# Reading an antibody interface on a DJ-1/PfpI family protein

The target, a DJ-1/PfpI family protein from Gammaproteobacteria: MKKVILFLCQGLEEYEASAFTDAIGWTTTYGMEPVELVTVGLRKKVKCAWNFTIEPEYQLDEIDGDSFDAIAIPGGMSRAGFYEDAFDERLVSLIRKFNNQNKIIASVCVGALPVAKSGALCE

The starting antibody Fv: VH: EVQLVESGGGLVQPGGSLRLSCATSGYTFSTYWIHWMRQAPGKGLEWVAGIDPLDNYKSHNQRFMDRFTISVDKSTSTAYMQMNSLRAEDTAVYYCARRVYIESDDSPYDVIVWGQGTLVTVSS VL: DIQMTQSPSSLSASVGDRVTITCRASQDILNFLNWYQQKPGKAPKLLIYYADRLQSGVPSRFSGSGSGTDYTLTISSLQPEDFATYYCQQHLLIPWTFGQGTKVEIK

Structure prediction before any mutation:
Amino acid sequence: MKKVILFLCQGLEEYEASAFTDAIGWTTTYGMEPVELVTVGLRKKVKCAWNFTIEPEYQLDEIDGDSFDAIAIPGGMSRAGFYEDAFDERLVSLIRKFNNQNKIIASVCVGALPVAKSGALCE
Amino acid sequence: EVQLVESGGGLVQPGGSLRLSCATSGYTFSTYWIHWMRQAPGKGLEWVAGIDPLDNYKSHNQRFMDRFTISVDKSTSTAYMQMNSLRAEDTAVYYCARRVYIESDDSPYDVIVWGQGTLVTVSS
Amino acid sequence: DIQMTQSPSSLSASVGDRVTITCRASQDILNFLNWYQQKPGKAPKLLIYYADRLQSGVPSRFSGSGSGTDYTLTISSLQPEDFATYYCQQHLLIPWTFGQGTKVEIK
């Protein structure tokens, strides 16, 4: 079973996160390859772009990122605080680790910004 | 083959210092965290600290944070643990360990590989 | 920190017996659980990873099961070389944490 980090930045756009959760949920429902989705963030509560407040299951600095197979990063709105979390050095370092480990990195829209900062797109 | 070899253990008096080394080979040094564990005689295993060689991000068991400091030297593929203000209860075998990723078409996975350990004895 | 509680702390068994060791986590660890075997003077040896996956070179009499907070290591027919202490370990969170160990002795 693949283990995926869904990274929940402040100001994320709810639709972009739901694209990952729905795709994985329907994969399991249709009996496809099972995927475990784990939500991780930098904040106890994340205020999304369109007024949802969500709680990541884990904080980034407590998770053993080496245990996971992939990271998915939804995008968000700069005016909602997205860039503060997206450029967090610990997130960027985790993405760089995944790249160096040849693991899967998925992003939507400006969710690609921490991927670019990590250096993963230079290769 | 991945190999980790600990060294630097020995007999030291209370209040003394030791530097442990974990020499690694058989893999790209910066790919995964390196972890230190310890095991007191007749006791269980305890995680001490870990470091990501990629960016020197460190995590320490708070019980040891003030006295134990970890580091890496990428040019020699070696991790270190500096142990200061040693106490009798720090007597233990110290192990380093890291993850090794096993690529598989069906089910890629990673496992933890341990070194052989180095004994630290803190005694008058 | 995730607390790992093993049961029993020790057991005595005869060759050929079925041995069961349990490990309980203080929270869901999502099957990020390893089982190790350790013999005196040696480093821990990985037996089971990801709760139920057998490590290469480990005899098939060893098996792992469980999910969530409750995990089990089973030795289907104990052999003389299985004398050891067994540990569970979670690797979902840092710090890694271990069960206190289960010593398996011959009756």

The site runs from an acidic stretch (Glu62, Asp64, Asp66) to a helix bearing Arg96, Lys97 and Gln101, and takes in Lys3, Tyr58 and Phe68. Binder residues carry H: or L: for the heavy or light chain, numbered sequentially along each; target residues have no prefix. Every structure here is modeled, and every binding outcome is a prediction drawn from a modeled interface, not a measurement.

## Round 1: L:D28T/L:L93E

Does L:D28T/L:L93E loosen the binder's hold? Yes, the predicted hold is greatly reduced, and the variant cannot be placed reliably. In the starting design, L:Asp28 in CDR-L1 grazes Tyr58, while L:Leu93 in CDR-L3 rests against Tyr58, Glu62 and Ile63. A glutamate there could repel Glu62, but either edit may be responsible.

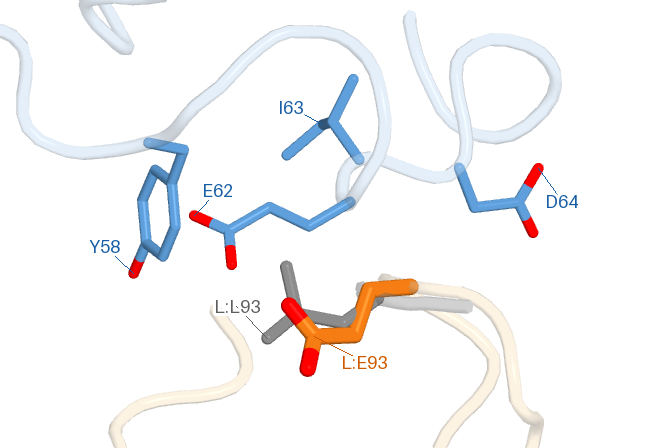
L:L93E laid onto the earlier pose near Tyr58, Glu62, Ile63 and Asp64, with the old side chain gray, the new one orange and target residues blue. Here and below, any dashes link polar atoms that lie close in one sampled model; the discussion ignores those that don't recur across predictions.

## Round 2: L:D28V

Does L:D28V weaken the interaction? Yes, the modeled interaction is far weaker. Valine only brushes Tyr58, as aspartate does, so the contacts offer no explanation. The aspartate may help shape its loop.

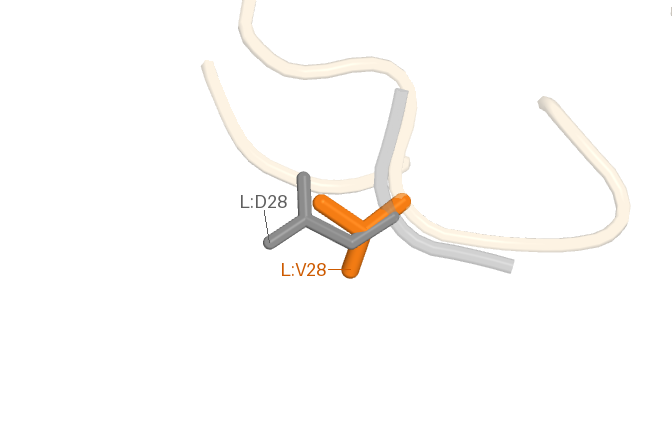
L:D28V, with no target residue close enough to draw.

## Round 3: H:Y32Q/L:W96H

Is binding better after H:Y32Q/L:W96H, or not? It is predicted to be far worse, with no dependable pose. H:Tyr32 in CDR-H1 normally lies against Asp66 and Gln101, and L:Trp96 in CDR-L3 hydrogen-bonds to Asp64. Both replacements are smaller and may leave gaps, though their effects cannot be separated.

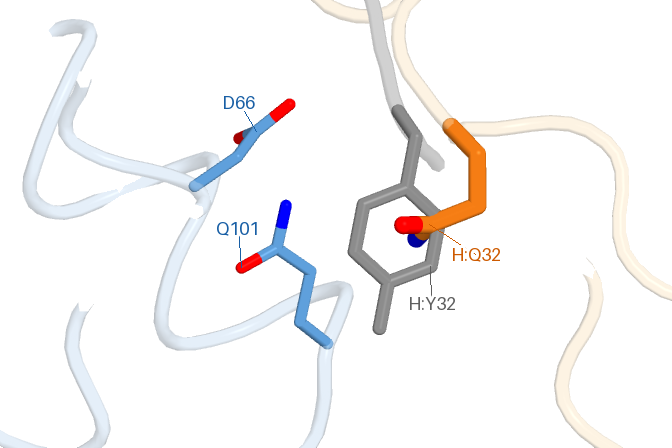
H:Y32Q laid onto the earlier pose beside Asp66 and Gln101.

## Round 4: H:Y57V/L:Y50W

Does H:Y57V/L:Y50W reduce the hold on the target? No, the predicted hold becomes firmer, making this the best design so far. In CDR-H2, H:Val57 gives up the tyrosine's contact with Arg90 and just reaches Ser93, while H:Leu54 gains contact with Asn100. L:Trp50 in CDR-L2 keeps the contact with Lys3, and its broader ring may suit lysine's long chain. Neither edit can claim the gain alone.

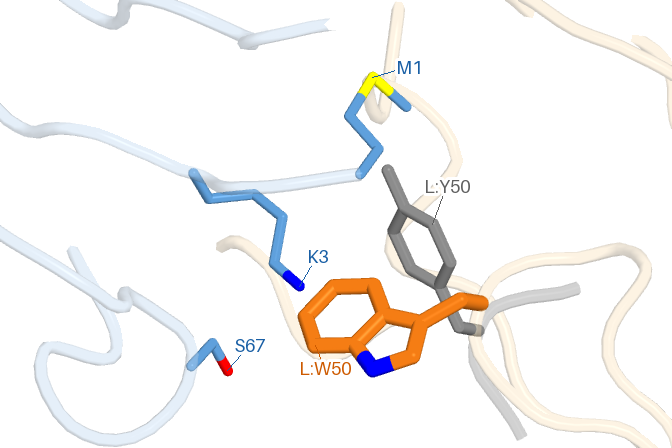
L:Y50W with Met1, Lys3 and Ser67.

## Round 5: H:D52G/L:L93Y

Does H:D52G/L:L93Y weaken the interaction? Yes, the prediction is much weaker and the binder's placement uncertain. Glycine cannot make the salt bridge that H:Asp52 in CDR-H2 forms with Lys97, and tyrosine may crowd the space L:Leu93 fills beside Tyr58 and Ile63. Either could account for the drop.

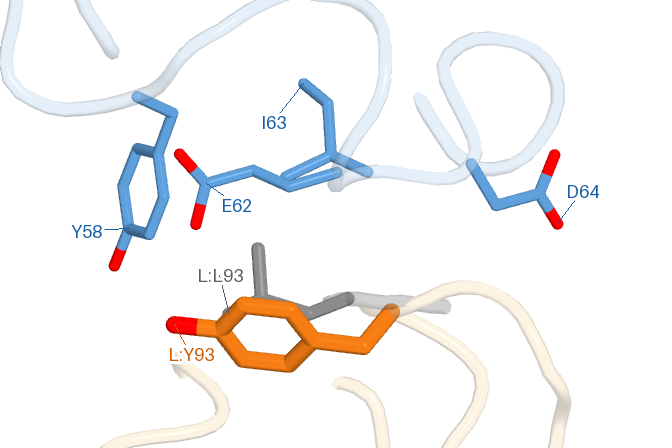
L:L93Y near Tyr58, Glu62, Ile63 and Asp64.

## Round 6: H:S107D/L:Q27F

Is binding better after H:S107D/L:Q27F, or not? No, predicted binding is worse. H:Ser107 in CDR-H3 skims Lys2; aspartate forms a salt bridge with it but also approaches the like-charged Glu33, which may cancel the benefit. In CDR-L1, L:Phe27 loses the glutamine's faint contact with Tyr58.

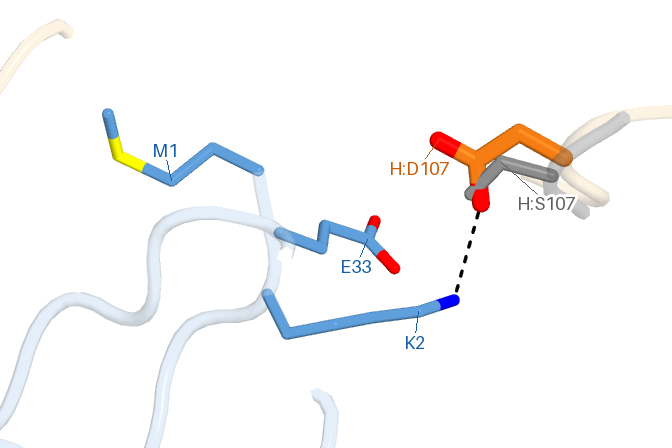
H:S107D with Met1, Lys2 and Glu33.

## Round 7: L:L30K

Does L:L30K loosen the hold? No, the modeled hold is about the same, and the edit is not kept. L:Leu30 in CDR-L1 leans on Glu36. Lysine does too, adding contact with Val38 and salt bridges to Glu36 and Glu57, while L:Asp28 gains a backbone hydrogen bond to Tyr58. Pairing charges means stripping water from them, which may offset the attraction.

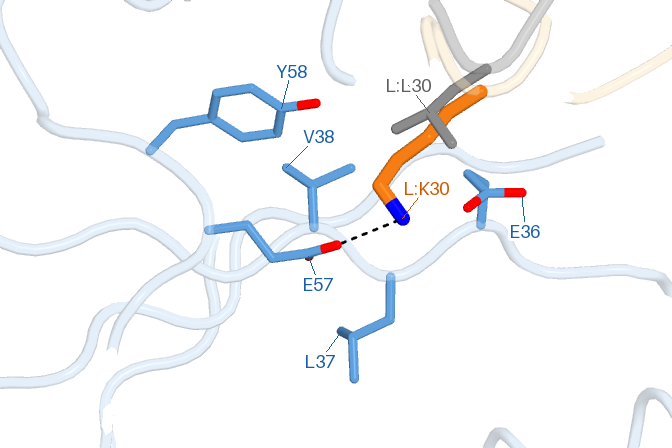
L:L30K with Glu36, Val38, Glu57 and Tyr58.

## Round 8: H:T31E/H:L54D

Does H:T31E/H:L54D weaken the interaction? Yes, it is predicted to weaken. H:Glu31 in CDR-H1 keeps the threonine's backbone hydrogen bonds to Lys97 and Gln101. H:Asp54, however, hardly reaches Arg96, Lys97 and Asn100, which leucine rests against. CDR-H3 gains contacts with Lys2 and Lys103, while H:Tyr32 and H:Trp33 lose theirs with Asp66. Aspartate may be too short here, though it is not tested alone.

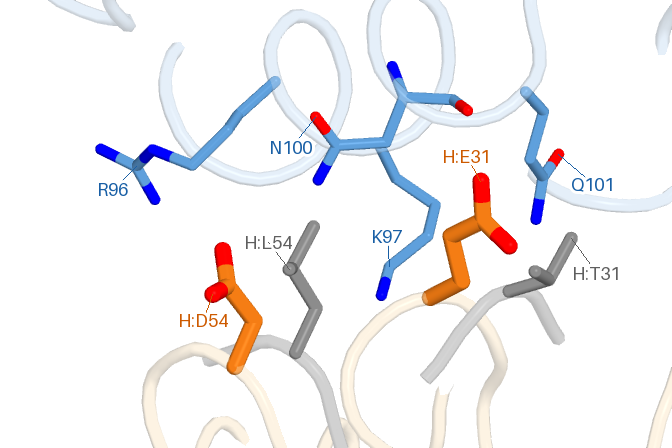
H:T31E/H:L54D with Arg96, Lys97, Asn100 and Gln101.

## Round 9: H:L54R/L:L93G

Is binding better after H:L54R/L:L93G, or not? No, it is predicted to be far worse, and no trustworthy pose emerges. Arginine would bring positive charge toward Arg96 and Lys97, while glycine removes the side chain that meets Tyr58, Glu62 and Ile63. Both are plausible causes.

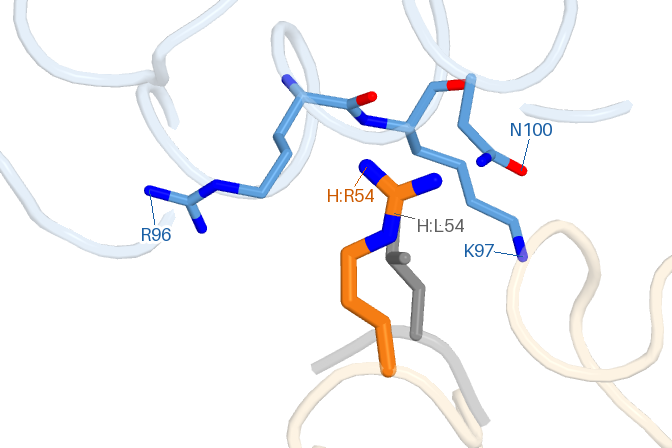
H:L54R laid onto the earlier pose near Arg96, Lys97 and Asn100.

## Round 10: H:L54E

Does H:L54E reduce the hold? No, the predicted hold is essentially unaffected, and leucine stays. Glutamate, longer than aspartate, preserves contact with Arg96 and replaces leucine's other contacts with a salt bridge to Lys97 and a hydrogen bond to Asn100. H:Tyr32 and H:Trp33 again let go of Asp66, while CDR-H3 picks up Asp69 and Lys103. The exchange appears to balance.

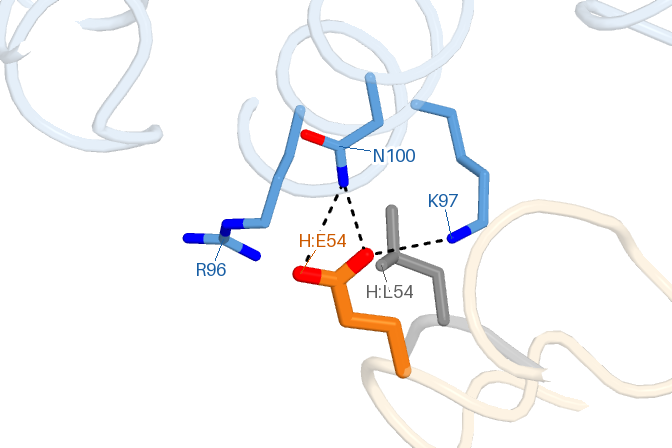
H:L54E with Arg96, Lys97 and Asn100.

## Round 11: L:W50S/L:L93M

Does L:W50S/L:L93M weaken the interaction? No, the modeled interaction is about level, and neither edit is carried forward. Serine loses the tryptophan's contact with Lys3, but L:Asn31 gains a backbone hydrogen bond to that lysine. Methionine, flexible and hydrophobic, keeps Tyr58 and Glu62 while losing Ile63. At Asp66, a salt bridge from H:Arg99 replaces other heavy-chain contacts. Such shifts may compensate for the missing ring.

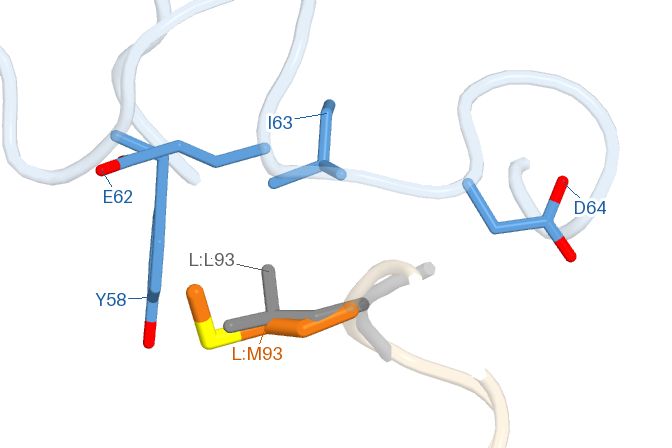
L:L93M with Tyr58, Glu62, Ile63 and Asp64.

## Round 12: H:D52Q/L:L30R

Is binding better after H:D52Q/L:L30R, or not? No, the prediction is worse. H:Gln52 still touches Lys97 but cannot form the salt bridge, and H:Ser30 and H:Thr31 lose their backbone hydrogen bonds to that lysine. L:Arg30 keeps leucine's contact with Glu36, adding salt bridges to Glu36 and Glu57 and a hydrogen bond to the Leu37 backbone. Since lysine there makes little difference, the lost charge at H:52 is the likelier cause.

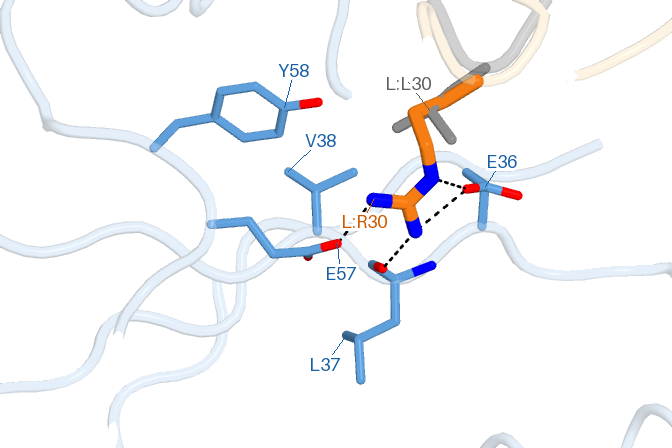
L:L30R with Glu36, Leu37, Val38 and Glu57.

## Round 13: L:I94N

Does L:I94N loosen the hold? Yes, the computed hold is reduced. This CDR-L3 position keeps its backbone-to-backbone hydrogen bond with Glu62, but asparagine loses isoleucine's contact with Asp64, even as L:Trp96 settles against it. Nonpolar bulk seems useful here despite the acidic surroundings.

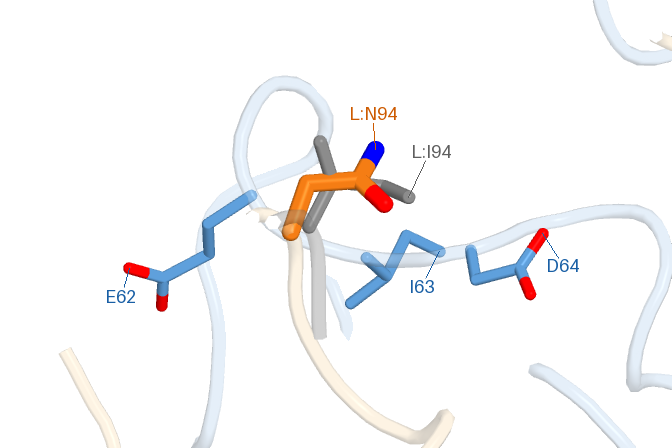
L:I94N with Glu62, Ile63 and Asp64.

## Round 14: L:F32E/L:I94A

Does L:F32E/L:I94A weaken the interaction? Yes, sharply in the prediction, which leaves the pose unresolved. L:Phe32 in CDR-L1 normally sits against Lys3, Ser67 and Phe68, so glutamate puts a charge where a ring meets a partly nonpolar surface. Alanine also trims the side chain that covers Asp64. Both losses may contribute.

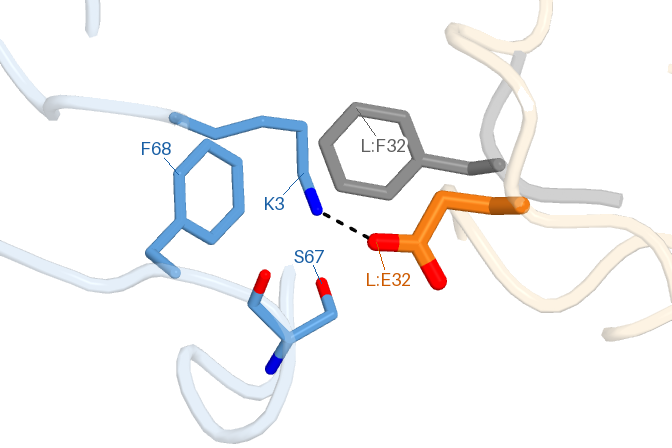
L:F32E with Lys3, Ser67 and Phe68.

## Round 15: H:S30R/H:V57L

Is binding better after H:S30R/H:V57L, or not? Better, yes, as predicted binding goes, and this becomes the best design so far. In CDR-H1, H:Ser30 makes a backbone hydrogen bond to Lys97; arginine instead lies along Gln101 and hydrogen-bonds to its backbone. H:Thr31 gains a backbone hydrogen bond to Asn100. H:Leu57, like valine, only grazes Ser93. The contacts point to arginine's reach, but the edits are not tested separately.

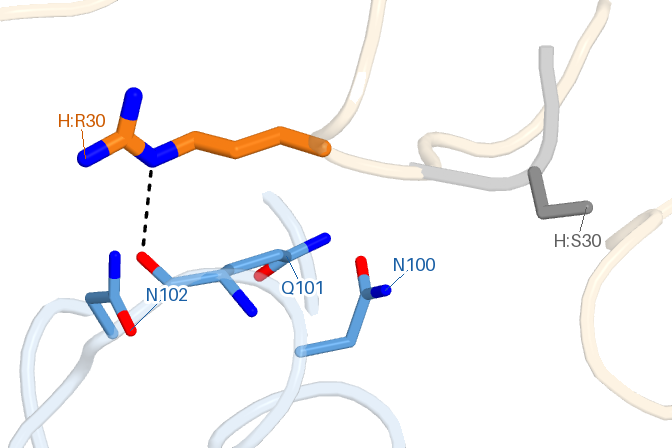
H:S30R with Asn100, Gln101 and Asn102, the old binder laid onto the new pose.

## Round 16: L:P95A

Does L:P95A reduce the hold? No, the modeled hold becomes firmer, and the edit joins the best design so far. Neither proline nor alanine makes lasting contact with the target, but neighboring L:Ile94 now also presses against Glu62. Removing proline's backbone constraint may let CDR-L3 fit more closely.

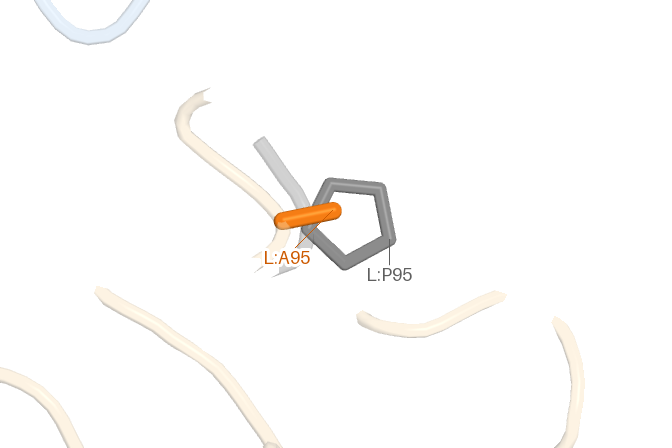
L:P95A, with no target residue near enough to show.

## Round 17: L:H91R

Does L:H91R weaken the interaction? Yes, the predicted interaction weakens. Arginine keeps the backbone and side-chain hydrogen bonds that this CDR-L3 histidine makes with Ser67. However, H:Arg99 loses its salt bridge to Asp64 and its hydrogen bond to Ser67, bonding to the Asp66 backbone instead. A second large cation may displace the first.

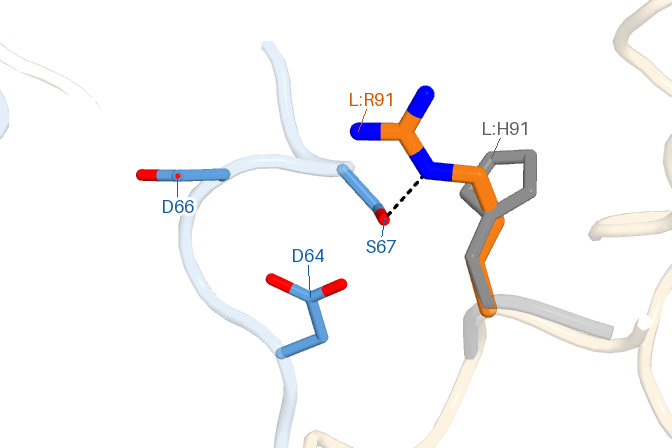
L:H91R with Asp64, Asp66 and Ser67.

## What this target wants from a binder

The best design overall comes from round 16, carries H:S30R/H:Y57L/L:Y50W/L:P95A, and is predicted to bind far better than the start, with a confidently modeled interface.

Its sequence: VH: EVQLVESGGGLVQPGGSLRLSCATSGYTFRTYWIHWMRQAPGKGLEWVAGIDPLDNLKSHNQRFMDRFTISVDKSTSTAYMQMNSLRAEDTAVYYCARRVYIESDDSPYDVIVWGQGTLVTVSS VL: DIQMTQSPSSLSASVGDRVTITCRASQDILNFLNWYQQKPGKAPKLLIYWADRLQSGVPSRFSGSGSGTDYTLTISSLQPEDFATYYCQQHLLIAWTFGQGTKVEIK

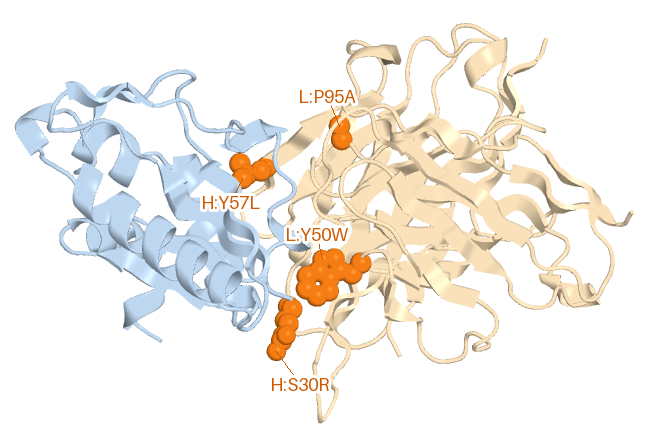
The final complex, with the target pale blue, the binder pale orange and side chains that differ from the start as orange spheres.

Along the acidic stretch, the predictions favor a CDR-L3 that bonds backbone to backbone with Glu62 and Asp64, with hydrophobic side chains at L:92, L:93 and L:94 and alanine over proline at L:95. H:Arg99 supplies the positive charge for Asp64 and Asp66, and L:His91 bonds to Ser67. The aromatic H:Tyr32, L:Phe32 and L:Trp96 appear worth keeping, though each is changed only alongside another edit. Tryptophan at L:50 covers Lys3 but may be dispensable.

At the basic helix, the predictions favor aspartate at H:52 for Lys97, leucine or glutamate at H:54, and probably arginine at H:30 to reach Gln101. H:Asp55 pairs with Arg96.

They weigh against valine in place of L:Asp28, asparagine at L:94 and arginine at L:91. Less certainly, they discourage glutamate, tyrosine or glycine at L:93 and aspartate or arginine at H:54. Extra salt bridges from L:30, H:54 or H:107 bring no predicted gain in the variants tried.